# A nanobody against a Micromonospora META domain protein

The target is a META domain-containing protein from Micromonospora, and the sequence used may be a single domain of it.

Target sequence: MASSPIVGVWRVRAEGAPFPYHMFAFHSDGILHQSNPPAGNTTTSDTAGLGVWEDRGGAVKARLEEYRLACHDHSITRGVIELTLSVSHNSFTGTAEFNVYDVDDKHLDGPLYATVEGQKVTLV

The site combines an exposed stretch of strand with the loops around it. The binder is a 116-residue nanobody.

Starting sequence: EVQLVESGGGLVQPGRSLTLSCAASGFTVSSYNMGWYRQAPGKQRELVAAIRKDIIHYADSVKGRFTISRDNAKNSIYLQMNSLRPEDTALYYCAARLFPSPGRYWGQGTQVTVSS

Folding the sequences together gives this model.
């Protein structure tokens, strides 16, 4: 299967997030891995995001999920980030939509939005 | 010194309109996910409408009747509530939220009561 230009490792900035810097790895088999520090906010401790992606002929659609432990009462929720990305050369721009669900998939919170941009990590 | 101050609530008859205002200080409304939430007695707080840059979201129960807007010069957001129904009765809160954090700033709320 032909590789998408999104395949690779990216430095990502999410405008409107308290800790806006992330690393994404888009694997050629459709797996997406997000590496970010859990201390990006003061109210939850979050797992790294894992997800899937698909190149739909002009836009990359992705879904990342993470589990969240609330610092206050230790409740567990699931954060869902849906991305729509436009790739040009070694950069992308796009939007992110965030929603929160409980462990039984009841919608608890969101949507919240951010814009995202990425720069591809390359060997010099 | 961050503040969100809601105003414009009141008692109105069904079918009438109200406009809620939320004035923000200590931060810029255009930099946040801004929103209106409501809580009726005995119920959970629910999102009514949200705005971030050019993206607007409405709860299904208010779509077509309510309109959220932002005035960057006044550092304020508004909720135009048309065709009000008794089920819209609630304490309405303004909130400023950051993606993806659940933490944010809340106003103290303004009461809307829709009753004959």
């Amino acid at each position: 299967m032909a590789s998408s230009p999104i395949v690779g490792v990216w430095r990502v900035r999410a405008e409107g997030a308290p800790f806006p810097y992330h690393m994404f790895a888009f694997h050629s088999d459709g797996i997406l891995h997000q590496s970010n520090p859990p201390a990006g906010n003061t109210t939850t401790s979050d797992t790294a995001g894992l997800g899937v992606w698909e190149d739909r002929g002009g836009a990359v659609k992705a879904r990342l999920e993470e589990y969240r432990l609330a610092c206050h009462d230790h409740s567990i929720t699931r954060g869902v980030i849906e991305l729509t990305l436009s790739v040009s050369h070694n950069s992308f721009t796009g939007t992110a939509e965030f929603n929160v669900y409980d462990v039984d998939d009841k919608h608890l919170d969101g949507p919240l939005y951010a814009t995202v941009e990425g720069q591809k990590v390359t060997l010099v | 010194e961050v503040q969100l101050v809601e105003s414009g609530g009141g008692l109105v008859q069904p079918g009438r309109s109200l406009t809620l205002s939320c004035a923000a200080s200590g931060f810029t409304v255009s930099s946040y996910n801004m929103g209106w939430y409501r809580q009726a007695p005995g119920k959970q707080r629910e999102l009514v409408a949200a705005i971030r840059k050019d993206i607007i979201h409405y709860a299904d129960s208010v779509k077509g009747r309510f309109t959220i807007s932002r005035d960057n010069a006044k550092n304020s957001i508004y909720l135009q509530m048309n065709s009000l129904r008794p089920e819209d009765t609630a304490l309405y809160y303004c909130a400023a939220r950051l993606f993806p954090s659940p933490g944010r700033y809340w106003g103290q709320g303004t009461q809307v009561t829709v009753s004959s």

Residues are numbered sequentially along each chain, without an antibody scheme. In the starting model, the binder's CDR1 and CDR2 gather around target P111, L112 and Y113, while CDR3 extends toward the target loops carrying G16, P18 and T43. Two acidic target residues, E15 and D109, pair with basic side chains on the binder.

All structures and binding outcomes here are computed predictions, and none has been measured. Each mutant is built on the best design so far, called the template, and compared with it.

## 1. H57M

In CDR2, binder H57 rests against target P111. Replacing it with methionine gives a poorer predicted binder, and the template stays. The mutant has no reliable docked structure, so we can only infer that a flexible chain suits the proline less well than a flat ring does.

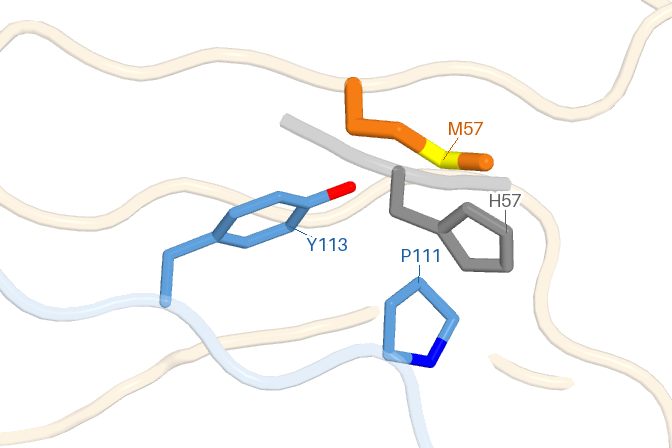
H57M near target P111 and Y113, with the old side chain in gray, the new one in orange and target residues in blue. Each close-up shows one of several predicted models, with close polar atoms joined by dashes; the text goes by what most predictions agree on, which may be fewer bonds.

## 2. R97I

R97 in the binder's CDR3 forms a salt bridge with target D109 and lies against target L112. With isoleucine there, predicted binding is weaker. The complex is not confidently modelled, but a short, branched side chain has neither arginine's charge nor its reach, and either loss could matter.

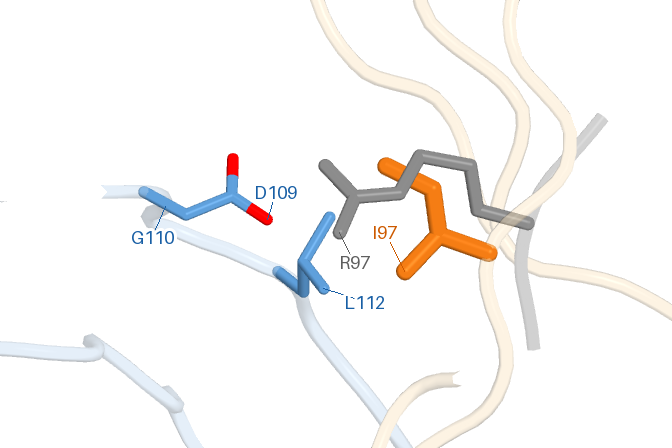
R97I with target D109, G110 and L112.

## 3. P102D

Further along CDR3, binder P102 touches target T43. The aspartate mutant is a poorer predicted binder, and its placement on the target is uncertain. Proline may help hold the loop in shape, or the added negative charge may be unwelcome near an acidic site.

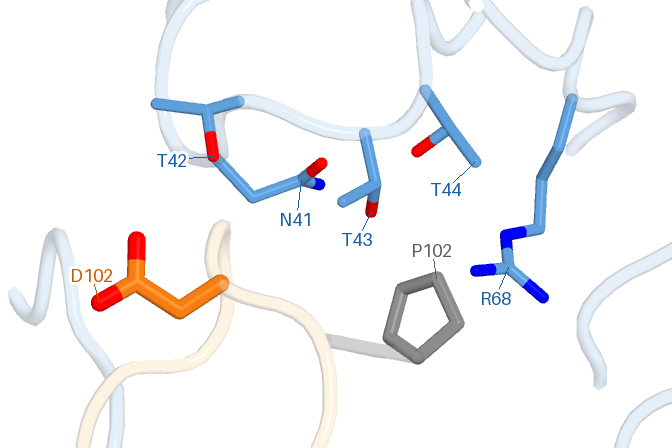
P102D laid onto the template's pose, near target T42, T43 and R68.

## 4. R97Q

Glutamine takes the place of binder R97, the partner of target D109 and L112. Predicted binding is much weaker, and no dependable pose emerges. Polarity alone apparently cannot stand in for arginine, though there are no contacts to explain why glutamine costs so much.

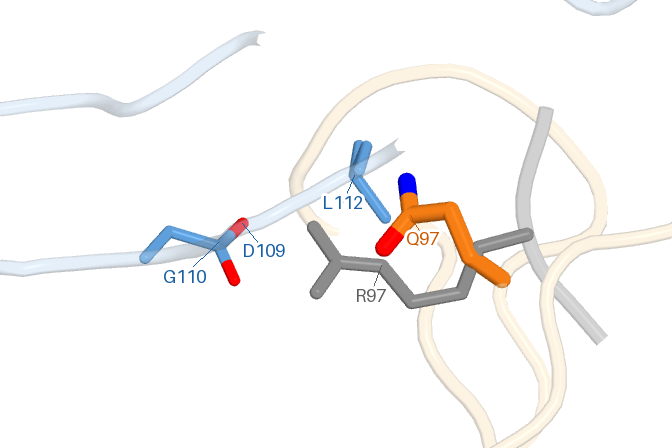
R97Q beside target D109, G110 and L112.

## 5. R97M

The same binder arginine, with its contacts to target D109 and L112, becomes methionine. This is a poorer predicted binder, so R97 stays. The docking is unresolved, but since branched, polar and long nonpolar replacements all fall short, the position probably benefits from length and positive charge together.

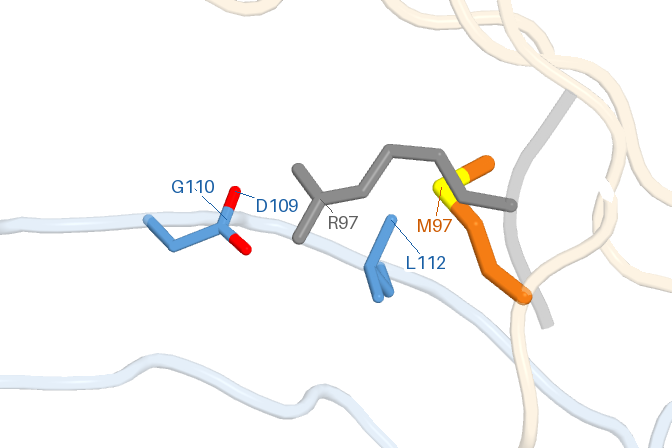
R97M and the target's D109, G110 and L112.

## 6. G103T

G103 in the binder's CDR3 makes no consistent contact with the target. Threonine here weakens predicted binding and leaves the pose in doubt. The effect may be indirect, because glycine allows backbone angles that a branched residue resists, and its binder neighbours P102 and R104 both engage the target.

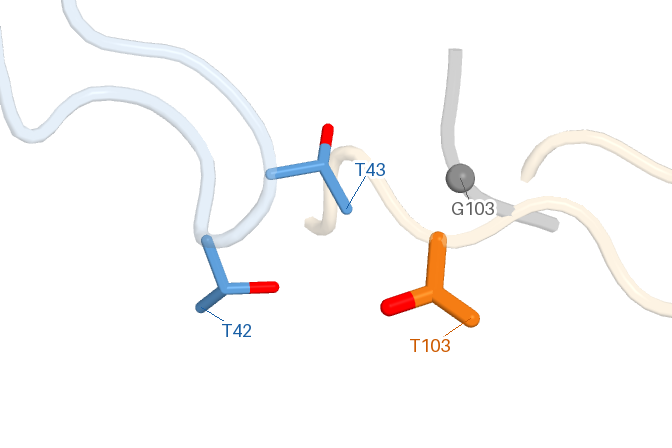
G103T superposed on the template's pose, with target T42 and T43.

## 7. R52F

Binder R52, in CDR2, leans on target Y113 without forming a salt bridge. Phenylalanine makes a better predicted binder, and this mutant becomes the template.

F52 keeps the Y113 contact and adds target A114, while neighbouring binder K53 now touches target T115. An aromatic ring probably covers this tyrosine and alanine surface better, and it avoids the cost of partly burying a charge.

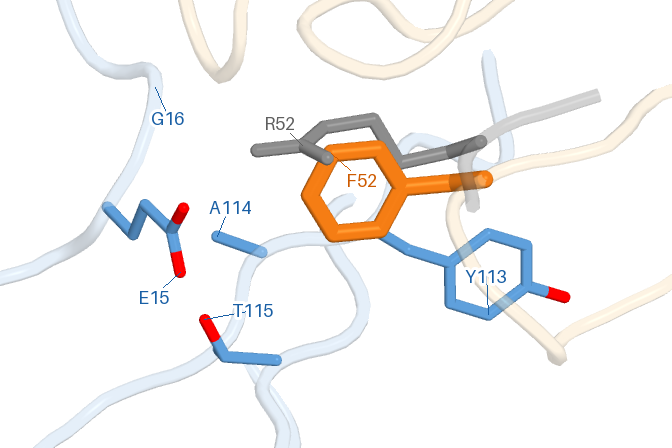
R52F among target E15, G16, Y113, A114 and T115.

## 8. L98S

In CDR3, binder L98 only grazes target G16, P18 and L112. Serine leaves predicted binding about the same, and the template keeps leucine. S98 is just as peripheral, brushing target A17 and L112, which suggests that neither side chain contributes much to the interface.

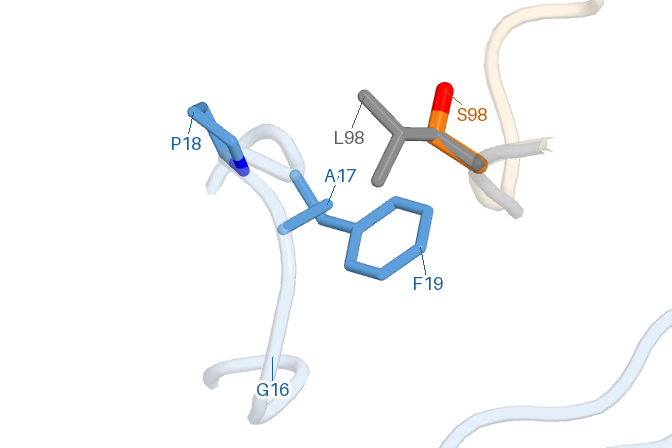
L98S beside target G16, A17, P18 and F19.

## 9. H57I

In the current template, binder H57 lies against both P111 and Y113 of the target. The isoleucine mutant is a much poorer predicted binder and is set aside.

I57 still touches both residues, while over in CDR3 binder P100 loses its contact with target F98. These contacts hardly explain so large a drop. As with methionine, the missing ring may be the problem.

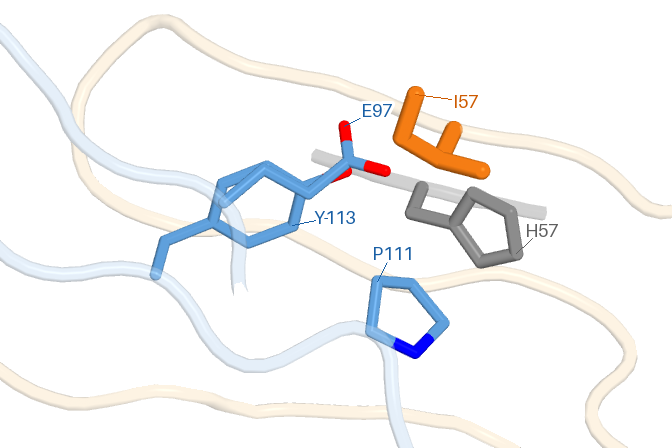
H57I with target E97, P111 and Y113.

## 10. F99L

Binder F99 reaches from CDR3 into a largely hydrophobic cluster of target I81, A96, F98, L112, Y113 and A114. With leucine, predicted binding is stronger, and the replacement joins R52F in the template.

The pose shifts, and L99 sits on the target's G16, A17 and P18 loop instead. Binder F52 gains target G16, and binder K53 packs against target E15 and hydrogen-bonds to target T115. In exchange, binder N33 and P100 lose their packing against target Y113 and F98, respectively. Leaving the cluster plausibly lets CDR2 seat more closely.

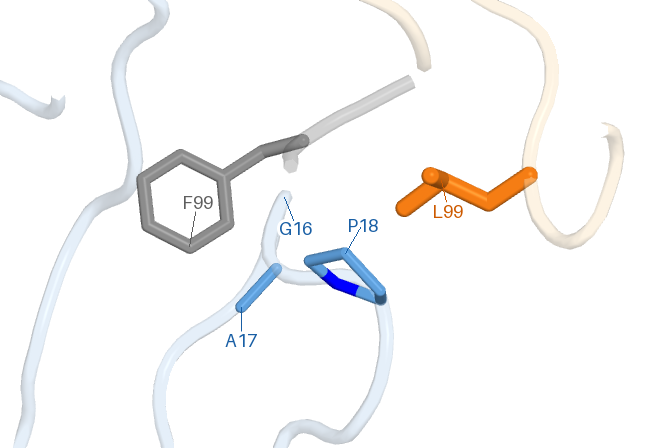
F99L at target G16, A17 and P18, with the old binder laid onto the new pose.

## 11. F52D

Binder F52 now covers target E15, G16, Y113 and A114. Aspartate makes predicted binding far weaker, with no trustworthy model of the complex. It removes a broad packing surface and would put a carboxylate near target E15, and both effects are likely to be costly.

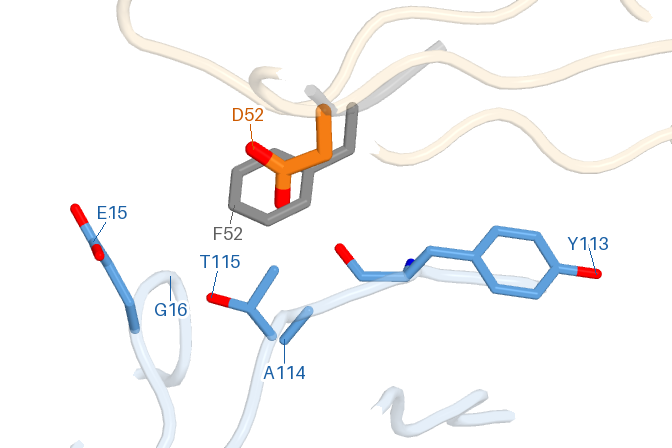
F52D surrounded by target E15, G16, Y113, A114 and T115.

## 12. L99W

Tryptophan replaces binder L99, which rests on target G16, A17 and P18. Predicted binding is essentially unchanged, so leucine stays.

W99 contacts target A17 and P18 and hydrogen-bonds to the P18 backbone, but the template's hydrogen bond from the binder P100 backbone to target T42 disappears. Gain and loss may cancel, and the loop surface seems to have room for a large side chain.

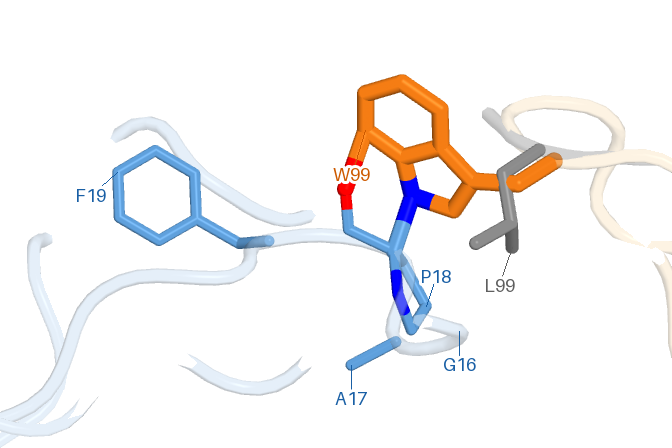
L99W alongside target G16, A17, P18 and F19.

## 13. N33R

In CDR1, binder N33 touches target L112 and hydrogen-bonds to the backbone of target Y113. The arginine mutant is a far poorer predicted binder and cannot be placed with confidence. A bond to a strand backbone demands a particular distance and angle, and arginine is probably too long to supply them.

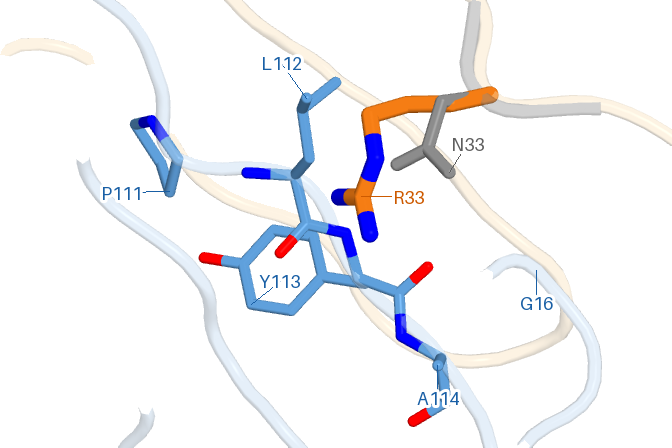
N33R laid onto the template's pose, near target L112, Y113 and A114.

## 14. N33V

Binder N33, with its L112 contact and Y113 backbone bond on the target, is changed to valine. Predicted binding is much weaker, and N33 is retained. There is no reliable pose to inspect, but valine is close to asparagine in size and its side chain cannot hydrogen-bond. Taken with arginine, this suggests a need for a short, polar residue.

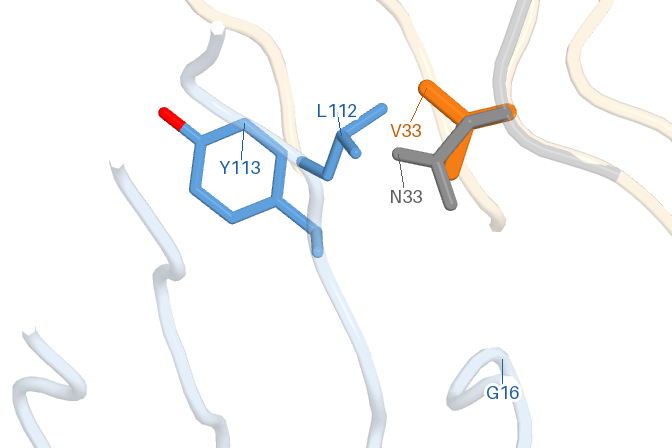
N33V superposed on the template's pose, with target G16, L112 and Y113.

## 15. L99G

Glycine removes the side chain that binder L99 lays across target G16, A17 and P18. The result is a poorer predicted binder, and it is not carried forward.

G99 has no persistent target contact. Binder P100 picks up target P18 but loses its backbone hydrogen bond to target T42. Some bulk at position 99 seems necessary to hold CDR3 against this loop.

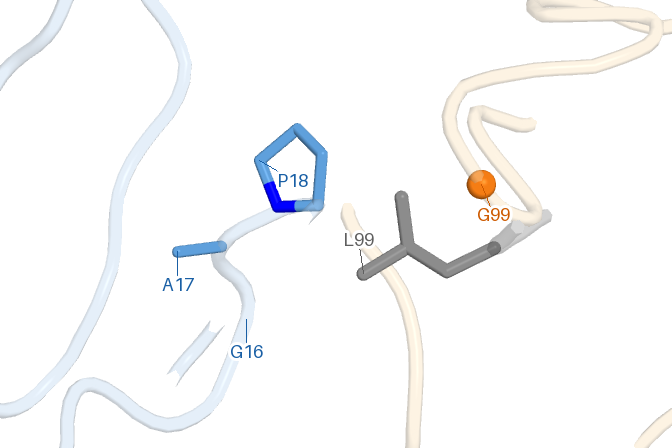
L99G next to target G16, A17 and P18.

## 16. I55W

I55 in the binder's CDR2 sits against target T95 and Y113. Tryptophan gives a much poorer predicted binder with no convincing pose, so isoleucine remains. The indole may be too bulky for this spot, although a single replacement cannot define the size limit.

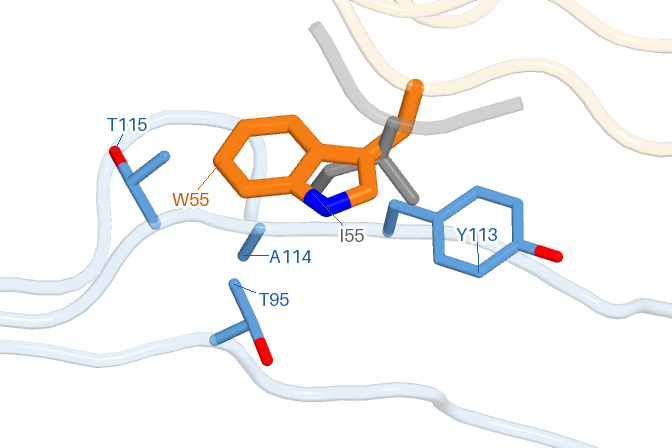
I55W with target T95, Y113, A114 and T115.

## 17. H57Y

Binder H57, in contact with target P111 and Y113, becomes tyrosine. Predicted binding is stronger, and the template now carries R52F+H57Y+F99L.

Y57 has the same partners, so the contacts alone do not explain the gain. Aromatic faces generally stack well on proline, and a larger ring may cover this patch more fully. That would also fit the losses with methionine and isoleucine.

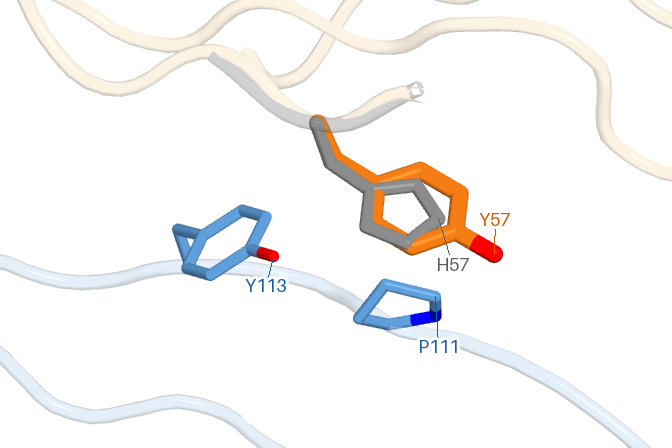
H57Y against target P111 and Y113.

## 18. L99F

Binder L99, on target G16, A17 and P18, is returned to phenylalanine, this time with binder Y57 present. The mutant is a poorer predicted binder, and the template keeps leucine.

F99 re-enters the cluster of target I81, A96, F98, L112, Y113 and A114, and its backbone hydrogen-bonds to that of target G16. Binder R97 regains its salt bridge to target D109 and binder P100 regains target F98, while binder F52 loses target E15. Despite the richer CDR3 contacts, fitting the ring into the cluster may strain the loop or compromise the seating of CDR2.

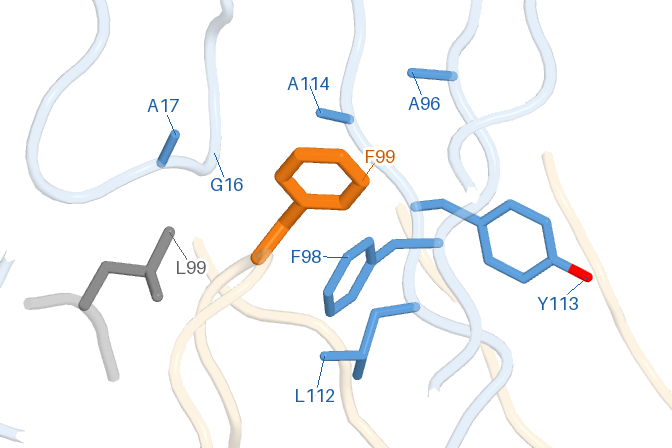
L99F near target G16, A96, F98, L112, Y113 and A114, with the old binder laid onto the new pose.

## The best design and what the target wants

The best design is R52F+H57Y+F99L, a far better predicted binder than the starting sequence, with a confidently modelled interface.

Final sequence: EVQLVESGGGLVQPGRSLTLSCAASGFTVSSYNMGWYRQAPGKQRELVAAIFKDIIYYADSVKGRFTISRDNAKNSIYLQMNSLRPEDTALYYCAARLLPSPGRYWGQGTQVTVSS

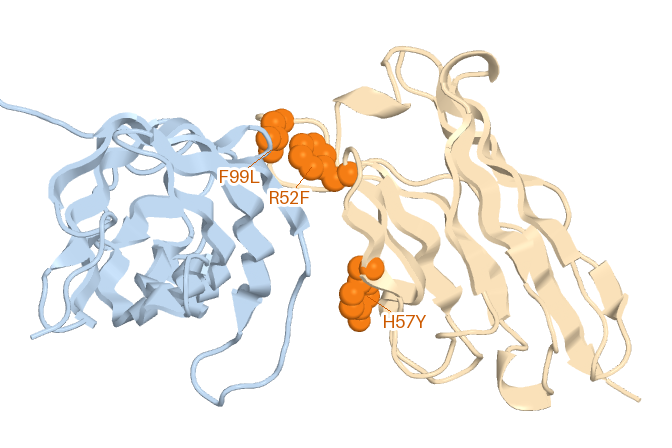
The whole final complex, with the target in pale blue, the binder in pale orange and side chains that differ from the start as orange spheres.

The predictions favor an interface centred on the target's P111 to T115 segment. On the binder, that means a short hydrogen-bonding N33 facing the target backbone, aromatic rings at 52 and 57, and a moderately sized hydrophobic I55. At binder position 99, they favor leucine resting on the target's G16 to P18 loop, with tryptophan about as good. Phenylalanine contacts more of the target yet fares worse, so a residue has to be judged along with the pose it produces.

Around this core, binder K53 and R104 pair with target E15 and D109, though neither binder residue is varied here. Arginine is preferred at binder position 97 in the starting design, while in the best design it touches target L112 without the salt bridge. Binder P102 and G103 are better kept than changed to aspartate and threonine, whereas position 98 tolerates serine.

On the binder, the predictions argue against arginine or valine at 33, a charge at 52, tryptophan at 55, non-aromatic replacements at 57, neutral ones at 97, and removing the side chain at 99.